Engineer: Which surface does this nanobody cover on its target, the UPF0235 protein ENN38_01150 from Actinomycetota?

The target sequence is: MLDIKEHKSGIVLPIYVQIRSSRAGISEVAKDCLKIRVCSLAKEGKANRETVKILAKLFKVPKSKISILSGETARHKRILIQDVSKDYILMILEKYVFL

The starting nanobody is: EVQLVESGGGLVQPGGSLRLSCAASGRTSSINLMAWFRQAPGQEREFVAGISFVLDSLLYADSVRGRFTNSRDNSKNTLYLQMNSLRAEDTAVYYCAAALSLRPGRPLAPERMDYWGQGTLVTVSS

Co-folded model of the target and the binder:
């Protein structure tokens, strides 16, 4: 199962950010992380804003409820998403991948 | 590496039942999806049923929904396909397959599978 951690205010989602992509979006789902493509040339700044935008749209939550707990300058990031359950995250990902 | 070995195929009458097994060995902890495909003579391999371990989901082709059931034995790394109410059109070689990741856009296509078994023949004939 995707390594989503419980958090007192929501969940922590492990992601891997692939920069310099021609198309932004989710590239794959694996047990260790959710892989996200971004068009940005750097791993921080614009890439972080683009990542938050993609996740907010996918999970239908405000950007203000999404923050980077670790890896702000790295490709591997831990993302806090507030006020959602692990089951909700898995349900959305299932629909996105298979439907 | 991962190795997949199917068993349980055979000859059965229409309306009958069979249970297929797929034993996985090797680096099985890296598998995110296991699935059954089938191939009838002159046809392409088609998806039958699967289990997404990363998303904890059961997946079925429309042609088998309600008749076939996937299950697994966690202690033996074995995937089962229970096939009930079998029909002549279910006659095929059944293959077990595994994928290391899930990608949007045809995640259940045969070309998305990383490992394949050698197949087990199921014949449904009166």
């Amino acid at each position: 199962m995707l390594d989503i951690k419980e958090h007192k205010s929501g969940i922590v989602l492990p992601i891997y950010v692939q920069i310099r992509s021609s198309r932004a979006g989710i590239s794959e789902v694996a047990k260790d992380c959710l892989k996200i493509r971004v068009c940005s040339l750097a791993k921080e700044g614009k890439a972080n804003r683009e990542t938050v935008k993609i996740l907010a749209k996918l999970f239908k939550v405000p950007k203000s409820k999404i923050s980077i707990l670790s890896g702000e300058t790295a490709r591997h990031k831990r993302i806090l998403i507030q006020d959602v359950s692990k089951d909700y995250i898995l349900m959305i990902l299932e629909k996105y991948v298979f439907l | 590496e991962v190795q997949l070995v199917e068993s349980g195929g055979g000859l059965v009458q229409p309306g009958g039942s069979l249970r297929l097994s797929c034993a996985a060995s090797g680096r099985t902890s890296s598998i995110n999806l296991m699935a059954w495909f089938r191939q009838a003579p002159g046809q392409e391999r088609e998806f039958v049923a699967g289990i997404s371990f990363v998303l904890d989901s059961l997946l079925y082709a429309d042609s088998v929904r309600g008749r076939f059931t996937n299950s697994r034995d966690n202690s033996k790394n074995t995937l089962y396909l229970q096939m009930n109410s079998l029909r002549a059109e279910d006659t095929a070689v059944y293959y077990c397959a595994a994928a290391l990741s899930l990608r949007p856009g045809r995640p259940l296509a045969p070309e998305r599978m990383d490992y394949w078994g050698q197949g087990t023949l199921v014949t449904v004939s009166s």

Analyst: It covers a largely hydrophobic helical patch around target Glu94, Val97 and Phe98, a strand carrying Glu28 and Val29, and loop residues Met1, Leu2, Ala30 and Lys31. Numbering is sequential along each chain, not by an antibody scheme. All structures and binding outcomes here are computed, not measured. Each step is compared with the reference, the best design so far.

Engineer: Binder Ser52, in CDR2, rests against target Phe98. If Ser52 to Arg were the only difference, would binding remain the same?

Analyst: No, it is predicted to fall sharply. No reliable binding position emerges, so contacts cannot explain the loss. The long side chain may lack room in this version of the interface.

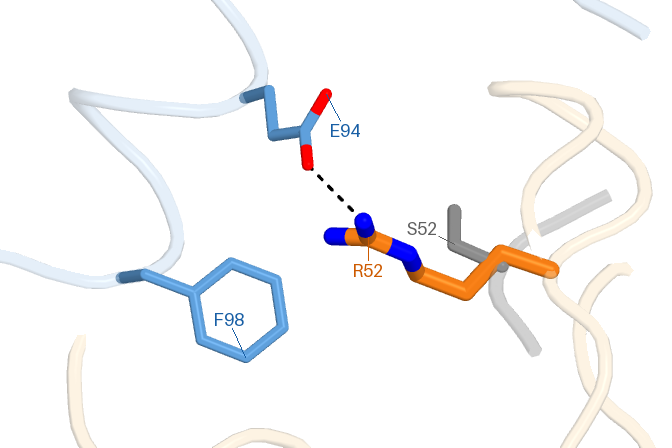
Ser52 to Arg beside target Glu94 and Phe98, with the old side chain gray, the new one orange and target residues blue. Dashes in these pictures mark polar contacts in a single prediction; the text counts only contacts that most of the models share.

Engineer: Binder Ser101, in CDR3, touches and hydrogen-bonds to target Glu28. What's the likely effect of Ser101 to Ile together with Ser52 to Arg?

Analyst: Likely a large loss in predicted binding, again without a dependable structure. Arg52 alone does the same, so this says little about Ile101.

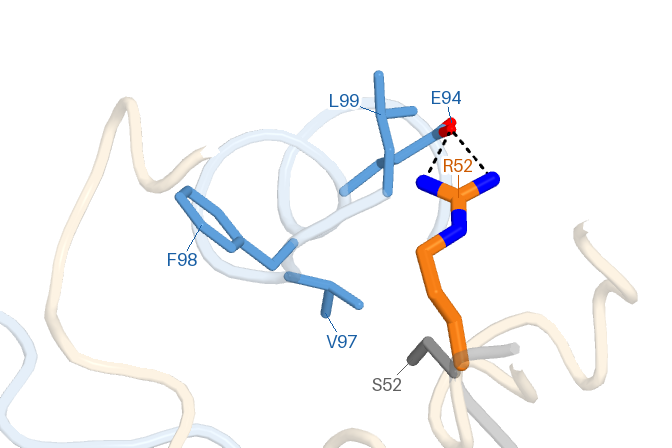
Ser52 to Arg near target Glu94, Val97, Phe98 and Leu99.

Engineer: Binder Asn32, in CDR1, lies against target Lys31. Does Asn32 to Tyr, paired with Ser101 to Ile, favour or disfavour binding?

Analyst: Neither, by prediction, so the reference stays. Tyr32 contacts target Met1, Val29 and Ala30 and hydrogen-bonds to the backbone of Leu2 and Ala30. Ile101 still touches target Glu28 but has no hydroxyl to bond with it. A gain and a loss may be cancelling.

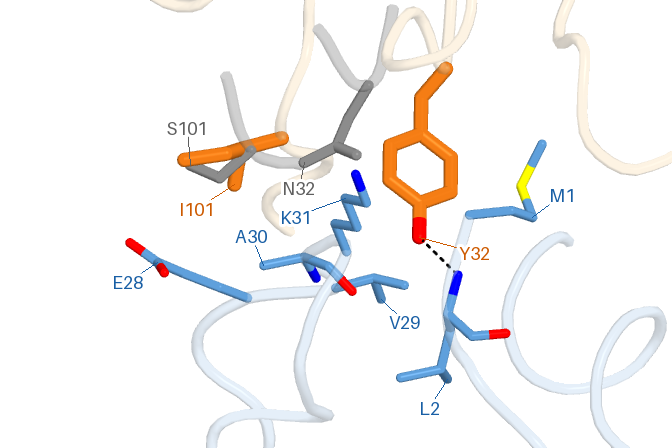
Asn32 to Tyr and Ser101 to Ile with target Met1, Leu2 and Glu28 through Lys31.

Engineer: Binder Ile31 hydrogen-bonds through its backbone to target Lys31. Does Ile31 to Met with Ser101 to Val enhance binding?

Analyst: No, predicted binding is essentially unaltered. Met31 keeps that bond, which needs no particular side chain. Val101 touches target Glu28 without a hydrogen bond, at no evident net cost in this pairing.

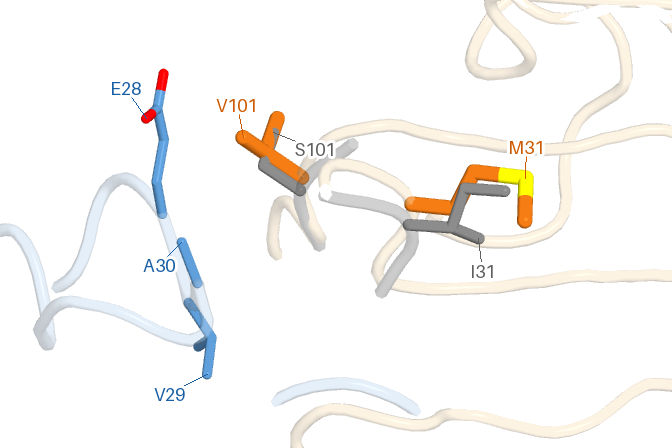
Ser101 to Val and Ile31 to Met with target Glu28, Val29 and Ala30.

Engineer: Binder Ser57, in CDR2, hydrogen-bonds to target Glu94, and Pro107, in CDR3, sits against target Val97 and Phe98. Would Ser57 to Tyr with Pro107 to Arg outcompete the reference?

Analyst: No, it is predicted to lose heavily, and its placement is uncertain. Crowding near target Glu94 or a charge on the hydrophobic patch could be responsible.

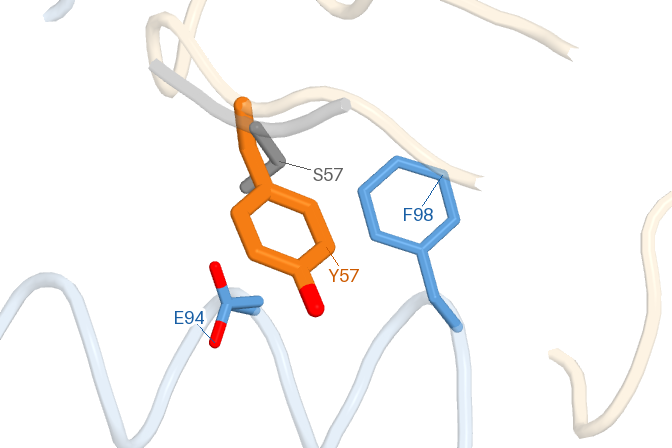
Ser57 to Tyr beside target Glu94 and Phe98.

Engineer: Would Ser57 to Tyr with Pro107 to Tyr be a stronger or a weaker candidate?

Analyst: Much weaker, the prediction suggests, with no credible docking arrangement. Charge alone therefore cannot explain both steps. Both add bulk and remove a rigid proline, but the shared Tyr57 could account for either loss.

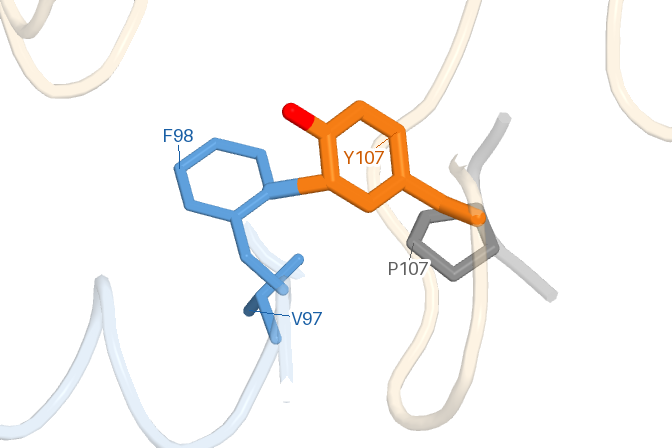
Pro107 to Tyr beside target Val97 and Phe98.

Engineer: In CDR3, Leu102 pairs backbones with target Val29 and touches Phe98, while Arg103 forms a salt bridge with target Glu28. With only Leu102 to Ile and Arg103 to Leu, would binding remain the same?

Analyst: No, it is expected to decrease. Ile102 keeps both contacts, whereas Leu103 touches target Glu28 without pairing with its charge. The missing salt bridge is the likelier cause, though neither mutation is isolated.

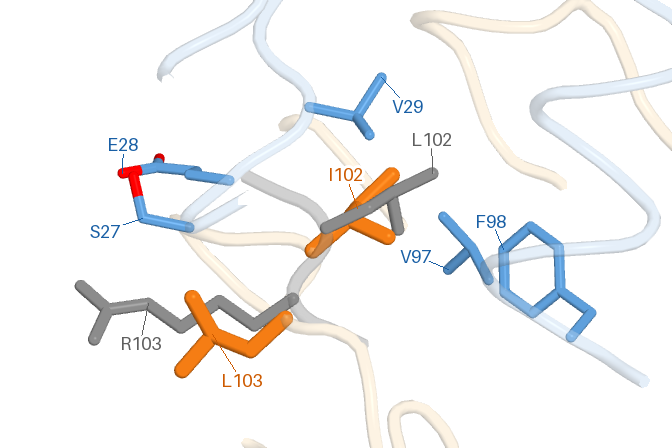
Leu102 to Ile and Arg103 to Leu near target Glu28, Val29 and Phe98.

Engineer: What's the likely effect of Asn32 to Tyr alone, replacing the asparagine next to target Lys31?

Analyst: Likely a large gain in predicted binding, and this becomes the reference. Tyr32 again meets target Met1, Val29 and Ala30 and bonds to the backbone of Leu2 and Ala30. Tyrosine probably suits this spot because it both covers nonpolar surface and satisfies backbone polar groups.

The surroundings shift too. Binder Ser52 gains a hydrogen bond to target Glu94, and binder Val54 and Leu55 reach target Leu90 and Met91, respectively, while binder Ser29, Ile31 and Phe53 lose backbone hydrogen bonds. By comparison, Ile101 appears to have cancelled this benefit earlier.

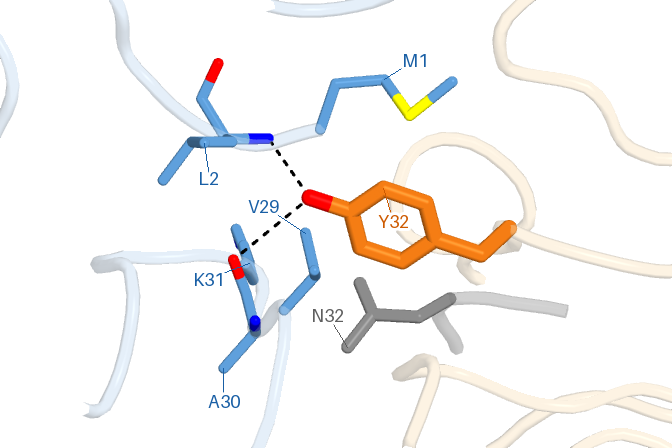
Asn32 to Tyr among target Met1, Leu2, Val29, Ala30 and Lys31.

Engineer: With that ring lying on target Met1, Val29 and Ala30, does Tyr32 to Ser favour or disfavour binding?

Analyst: It disfavours binding in the model. Ser32 only grazes target Val29, Ala30 and Lys31. Some starting backbone bonds return, but the new CDR2 contacts with the helix disappear. Serine seems too short to stand in for tyrosine, despite its hydroxyl.

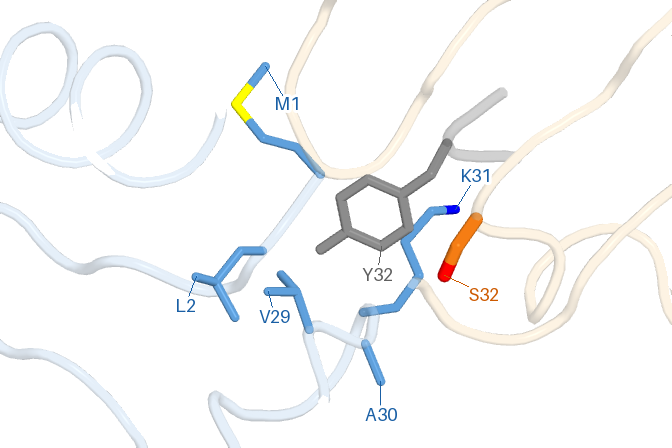
Tyr32 to Ser among target Met1, Leu2, Val29, Ala30 and Lys31.

Engineer: Binder Leu102 now touches target Val97 and Phe98, besides its backbone bond to Val29. Does Leu102 to Met enhance binding?

Analyst: No, computed binding is about the same, so leucine stays. Met102 keeps the backbone bond and contacts target Val29, Glu94 and Val97. Binder Tyr32 loses its bond to target Ala30, while binder Ser29 gains one to target Met1. It looks like an even trade.

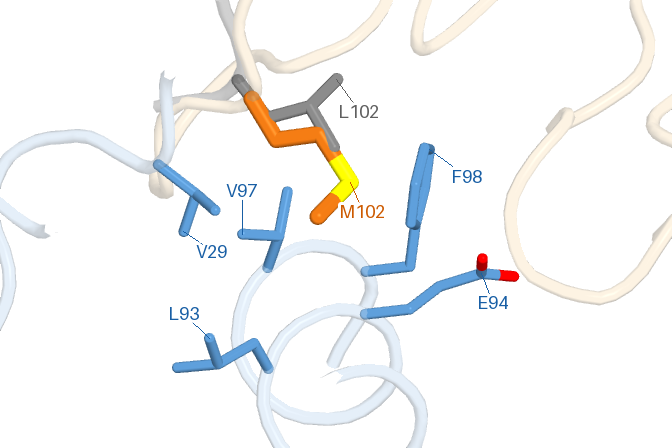
Leu102 to Met near target Val29, Glu94, Val97 and Phe98.

Engineer: Back at the tyrosine that bonds to target Leu2 and Ala30, would Tyr32 to Val outcompete the reference?

Analyst: No, it is predicted to lose. Val32 touches target Ala30 and Lys31 without those hydrogen bonds, and CDR2 again gives up its new helix contacts. A small hydrophobic side chain is apparently not enough.

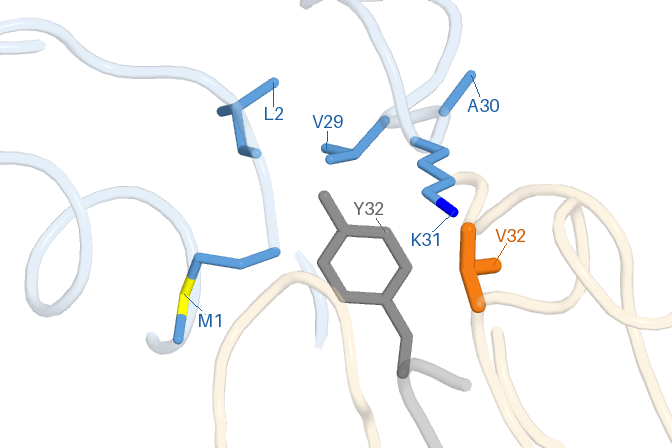
Tyr32 to Val among target Met1, Leu2, Val29, Ala30 and Lys31.

Engineer: Binder Ser101 bonds to target Glu28 and now also touches Ala30. Would Ser101 to Gln be a stronger or a weaker candidate?

Analyst: Weaker, it seems from the prediction. Gln101 stays against target Glu28 but loses the hydrogen bond and the Ala30 contact. A short hydroxyl probably fits best alongside Tyr32, although valine is tolerated alongside Met31 and Asn32.

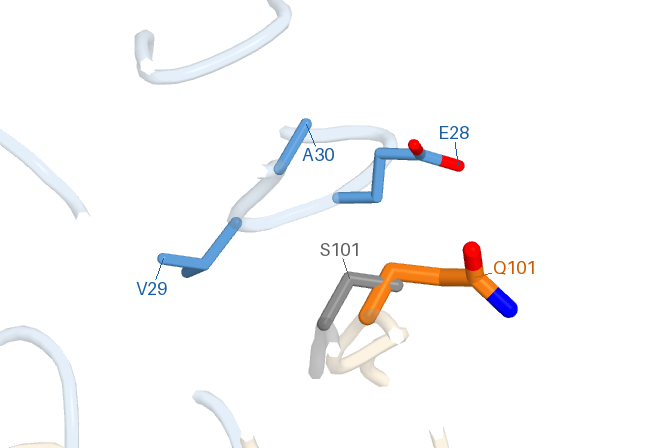
Ser101 to Gln beside target Glu28, Val29 and Ala30.

Engineer: Binder Leu100 just brushes target Lys31, and Leu102 lies on target Val97 and Phe98. If Leu100 to Lys and Leu102 to Phe were the only differences, would binding remain the same?

Analyst: No, it is predicted to drop steeply, leaving no trustworthy contacts to inspect. Lys100 might repel target Lys31, or Phe102 might be too bulky where flexible methionine fits.

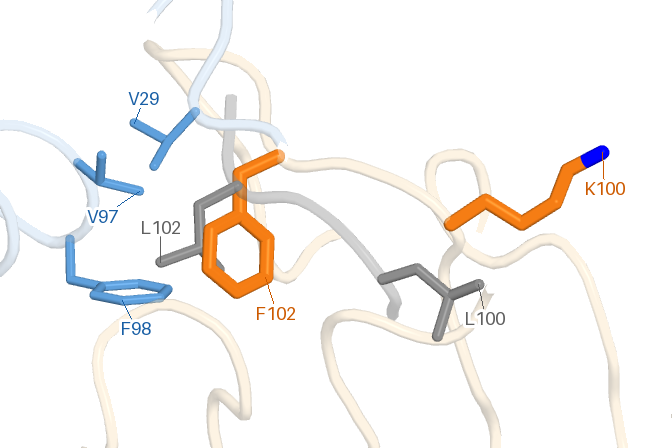
Leu102 to Phe and Leu100 to Lys with target Val29, Val97 and Phe98.

Engineer: In CDR2, Val54 touches target Leu90 and Glu94, and Leu55 touches target Met91 and Glu94. What's the likely effect of Val54 to Lys with Leu55 to Lys?

Analyst: Likely a severe loss in modelled binding, with no well-defined complex. Despite the nearby glutamate, two charges probably suit the target's leucine and methionine poorly.

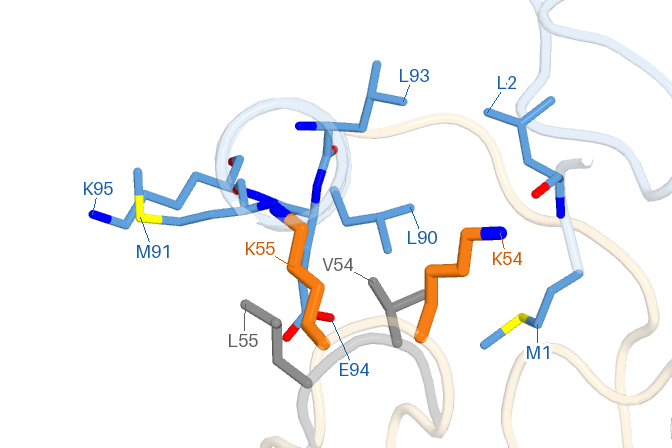
Leu55 to Lys and Val54 to Lys, laid onto the reference pose, near target Leu90, Met91, Glu94 and Lys95.

Engineer: Binder Pro104, in CDR3, nestles against target Tyr96 and Val97. Does Pro104 to Tyr favour or disfavour binding?

Analyst: It strongly disfavours predicted binding, and the nanobody cannot be placed reliably. Proline may both shape the loop and fit a space too small for tyrosine.

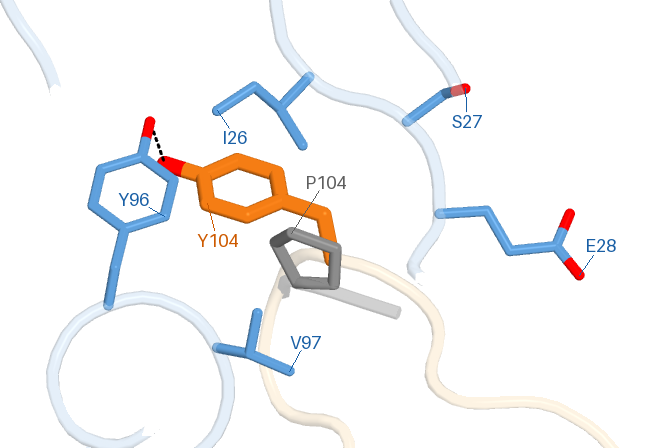
Pro104 to Tyr near target Ile26, Ser27, Glu28, Tyr96 and Val97.

Engineer: Does Leu100 to Ile, near target Lys31, enhance binding when combined with Pro107 to Asp, over target Val97 and Phe98?

Analyst: No, it greatly reduces expected binding, and no convincing pose appears. A carboxylate against those hydrophobic residues is the more obvious suspect, but the two effects cannot be separated.

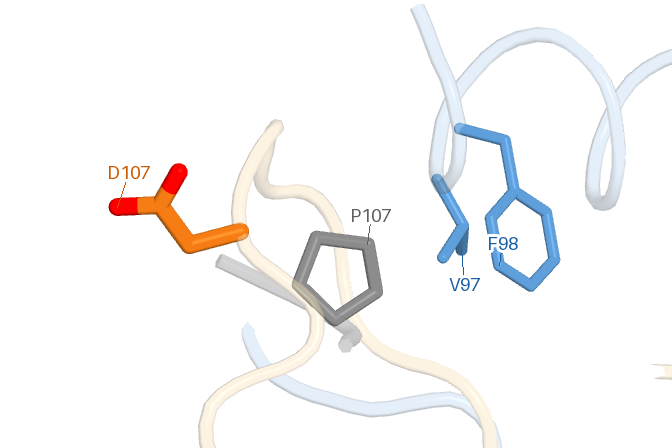
Pro107 to Asp, laid onto the reference pose, beside target Val97 and Phe98.

Engineer: Would Pro104 to Ser, replacing the ring against target Tyr96 and Val97, outcompete the reference?

Analyst: No, the prediction has it losing. Ser104 hydrogen-bonds to the backbone of target Ile26 and Ser27 but leaves Tyr96 and Val97. The new bonds apparently do not repay the lost packing and rigidity.

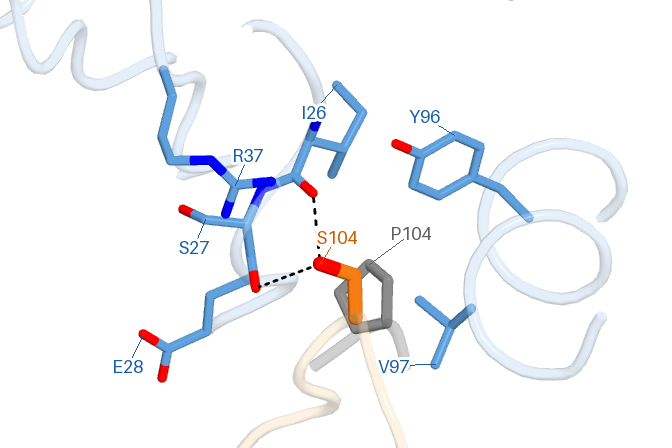
Pro104 to Ser near target Ile26, Ser27, Tyr96 and Val97.

Engineer: Binder Ser52 bonds to target Glu94 and touches Phe98, while Leu55 meets target Met91 and Glu94. Would Ser52 to Arg with Leu55 to Phe be a stronger or a weaker candidate?

Analyst: Stronger, by prediction, and it becomes the reference. Arg52 lies against target Glu94 and Phe98, forming a salt bridge with the glutamate, and Phe55 spreads over target Asp87, Leu90 and Met91. Since Arg52 is so damaging in the starting design, its value seems to depend on context. Tyr32, Phe55 or both may position CDR2 to accommodate it, and neither new mutation can take the credit alone.

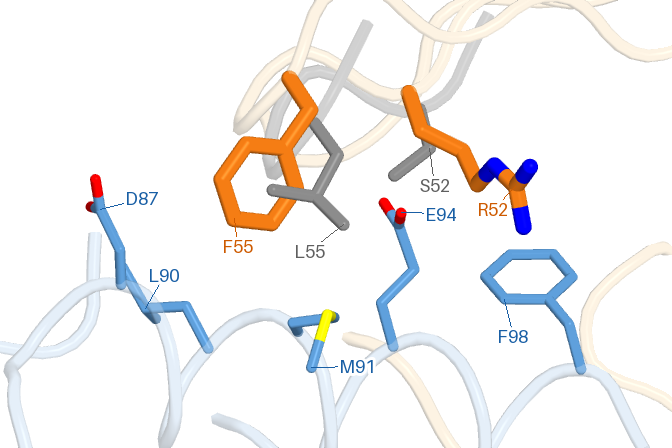
Leu55 to Phe and Ser52 to Arg with target Asp87, Leu90, Met91, Glu94 and Phe98.

Engineer: Which design is best overall?

Analyst: The one carrying Asn32 to Tyr, Ser52 to Arg and Leu55 to Phe. Its predicted binding is far better than that of the start, and its interface is modelled with confidence.

Its sequence is: EVQLVESGGGLVQPGGSLRLSCAASGRTSSIYLMAWFRQAPGQEREFVAGIRFVFDSLLYADSVRGRFTNSRDNSKNTLYLQMNSLRAEDTAVYYCAAALSLRPGRPLAPERMDYWGQGTLVTVSS

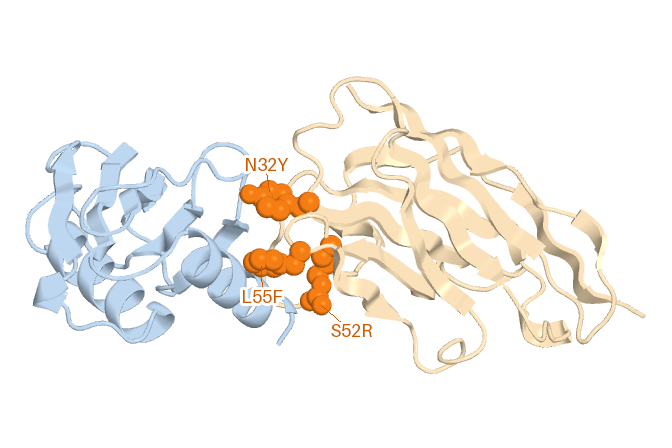
The whole final complex, with the target pale blue, the binder pale orange and side chains that differ from the start as orange spheres.

Engineer: So what does this target want from a binder?

Analyst: The predictions favour tyrosine at binder position 32, covering target Met1, Val29 and Ala30 and bonding to nearby backbone. In CDR2, they favour hydrophobic Val54 and Phe55 along the helix and, in that company, Arg52 paired with target Glu94. In CDR3, they favour small, polar Ser101 and positive Arg103 at target Glu28, leucine or methionine at 102, and proline at 104. Binder Leu59, Pro107 and Leu108 complete the nonpolar cover of target Phe98, though none is varied alone.

They argue against shrinking position 32, replacing Pro104 or adding Arg52 alone to the starting design. Less certainly, because those mutations come in pairs, they also warn against removing the charge at 103, adding aromatic bulk at 57, 102 or 107, and placing charges at 54, 55, 100 or 107.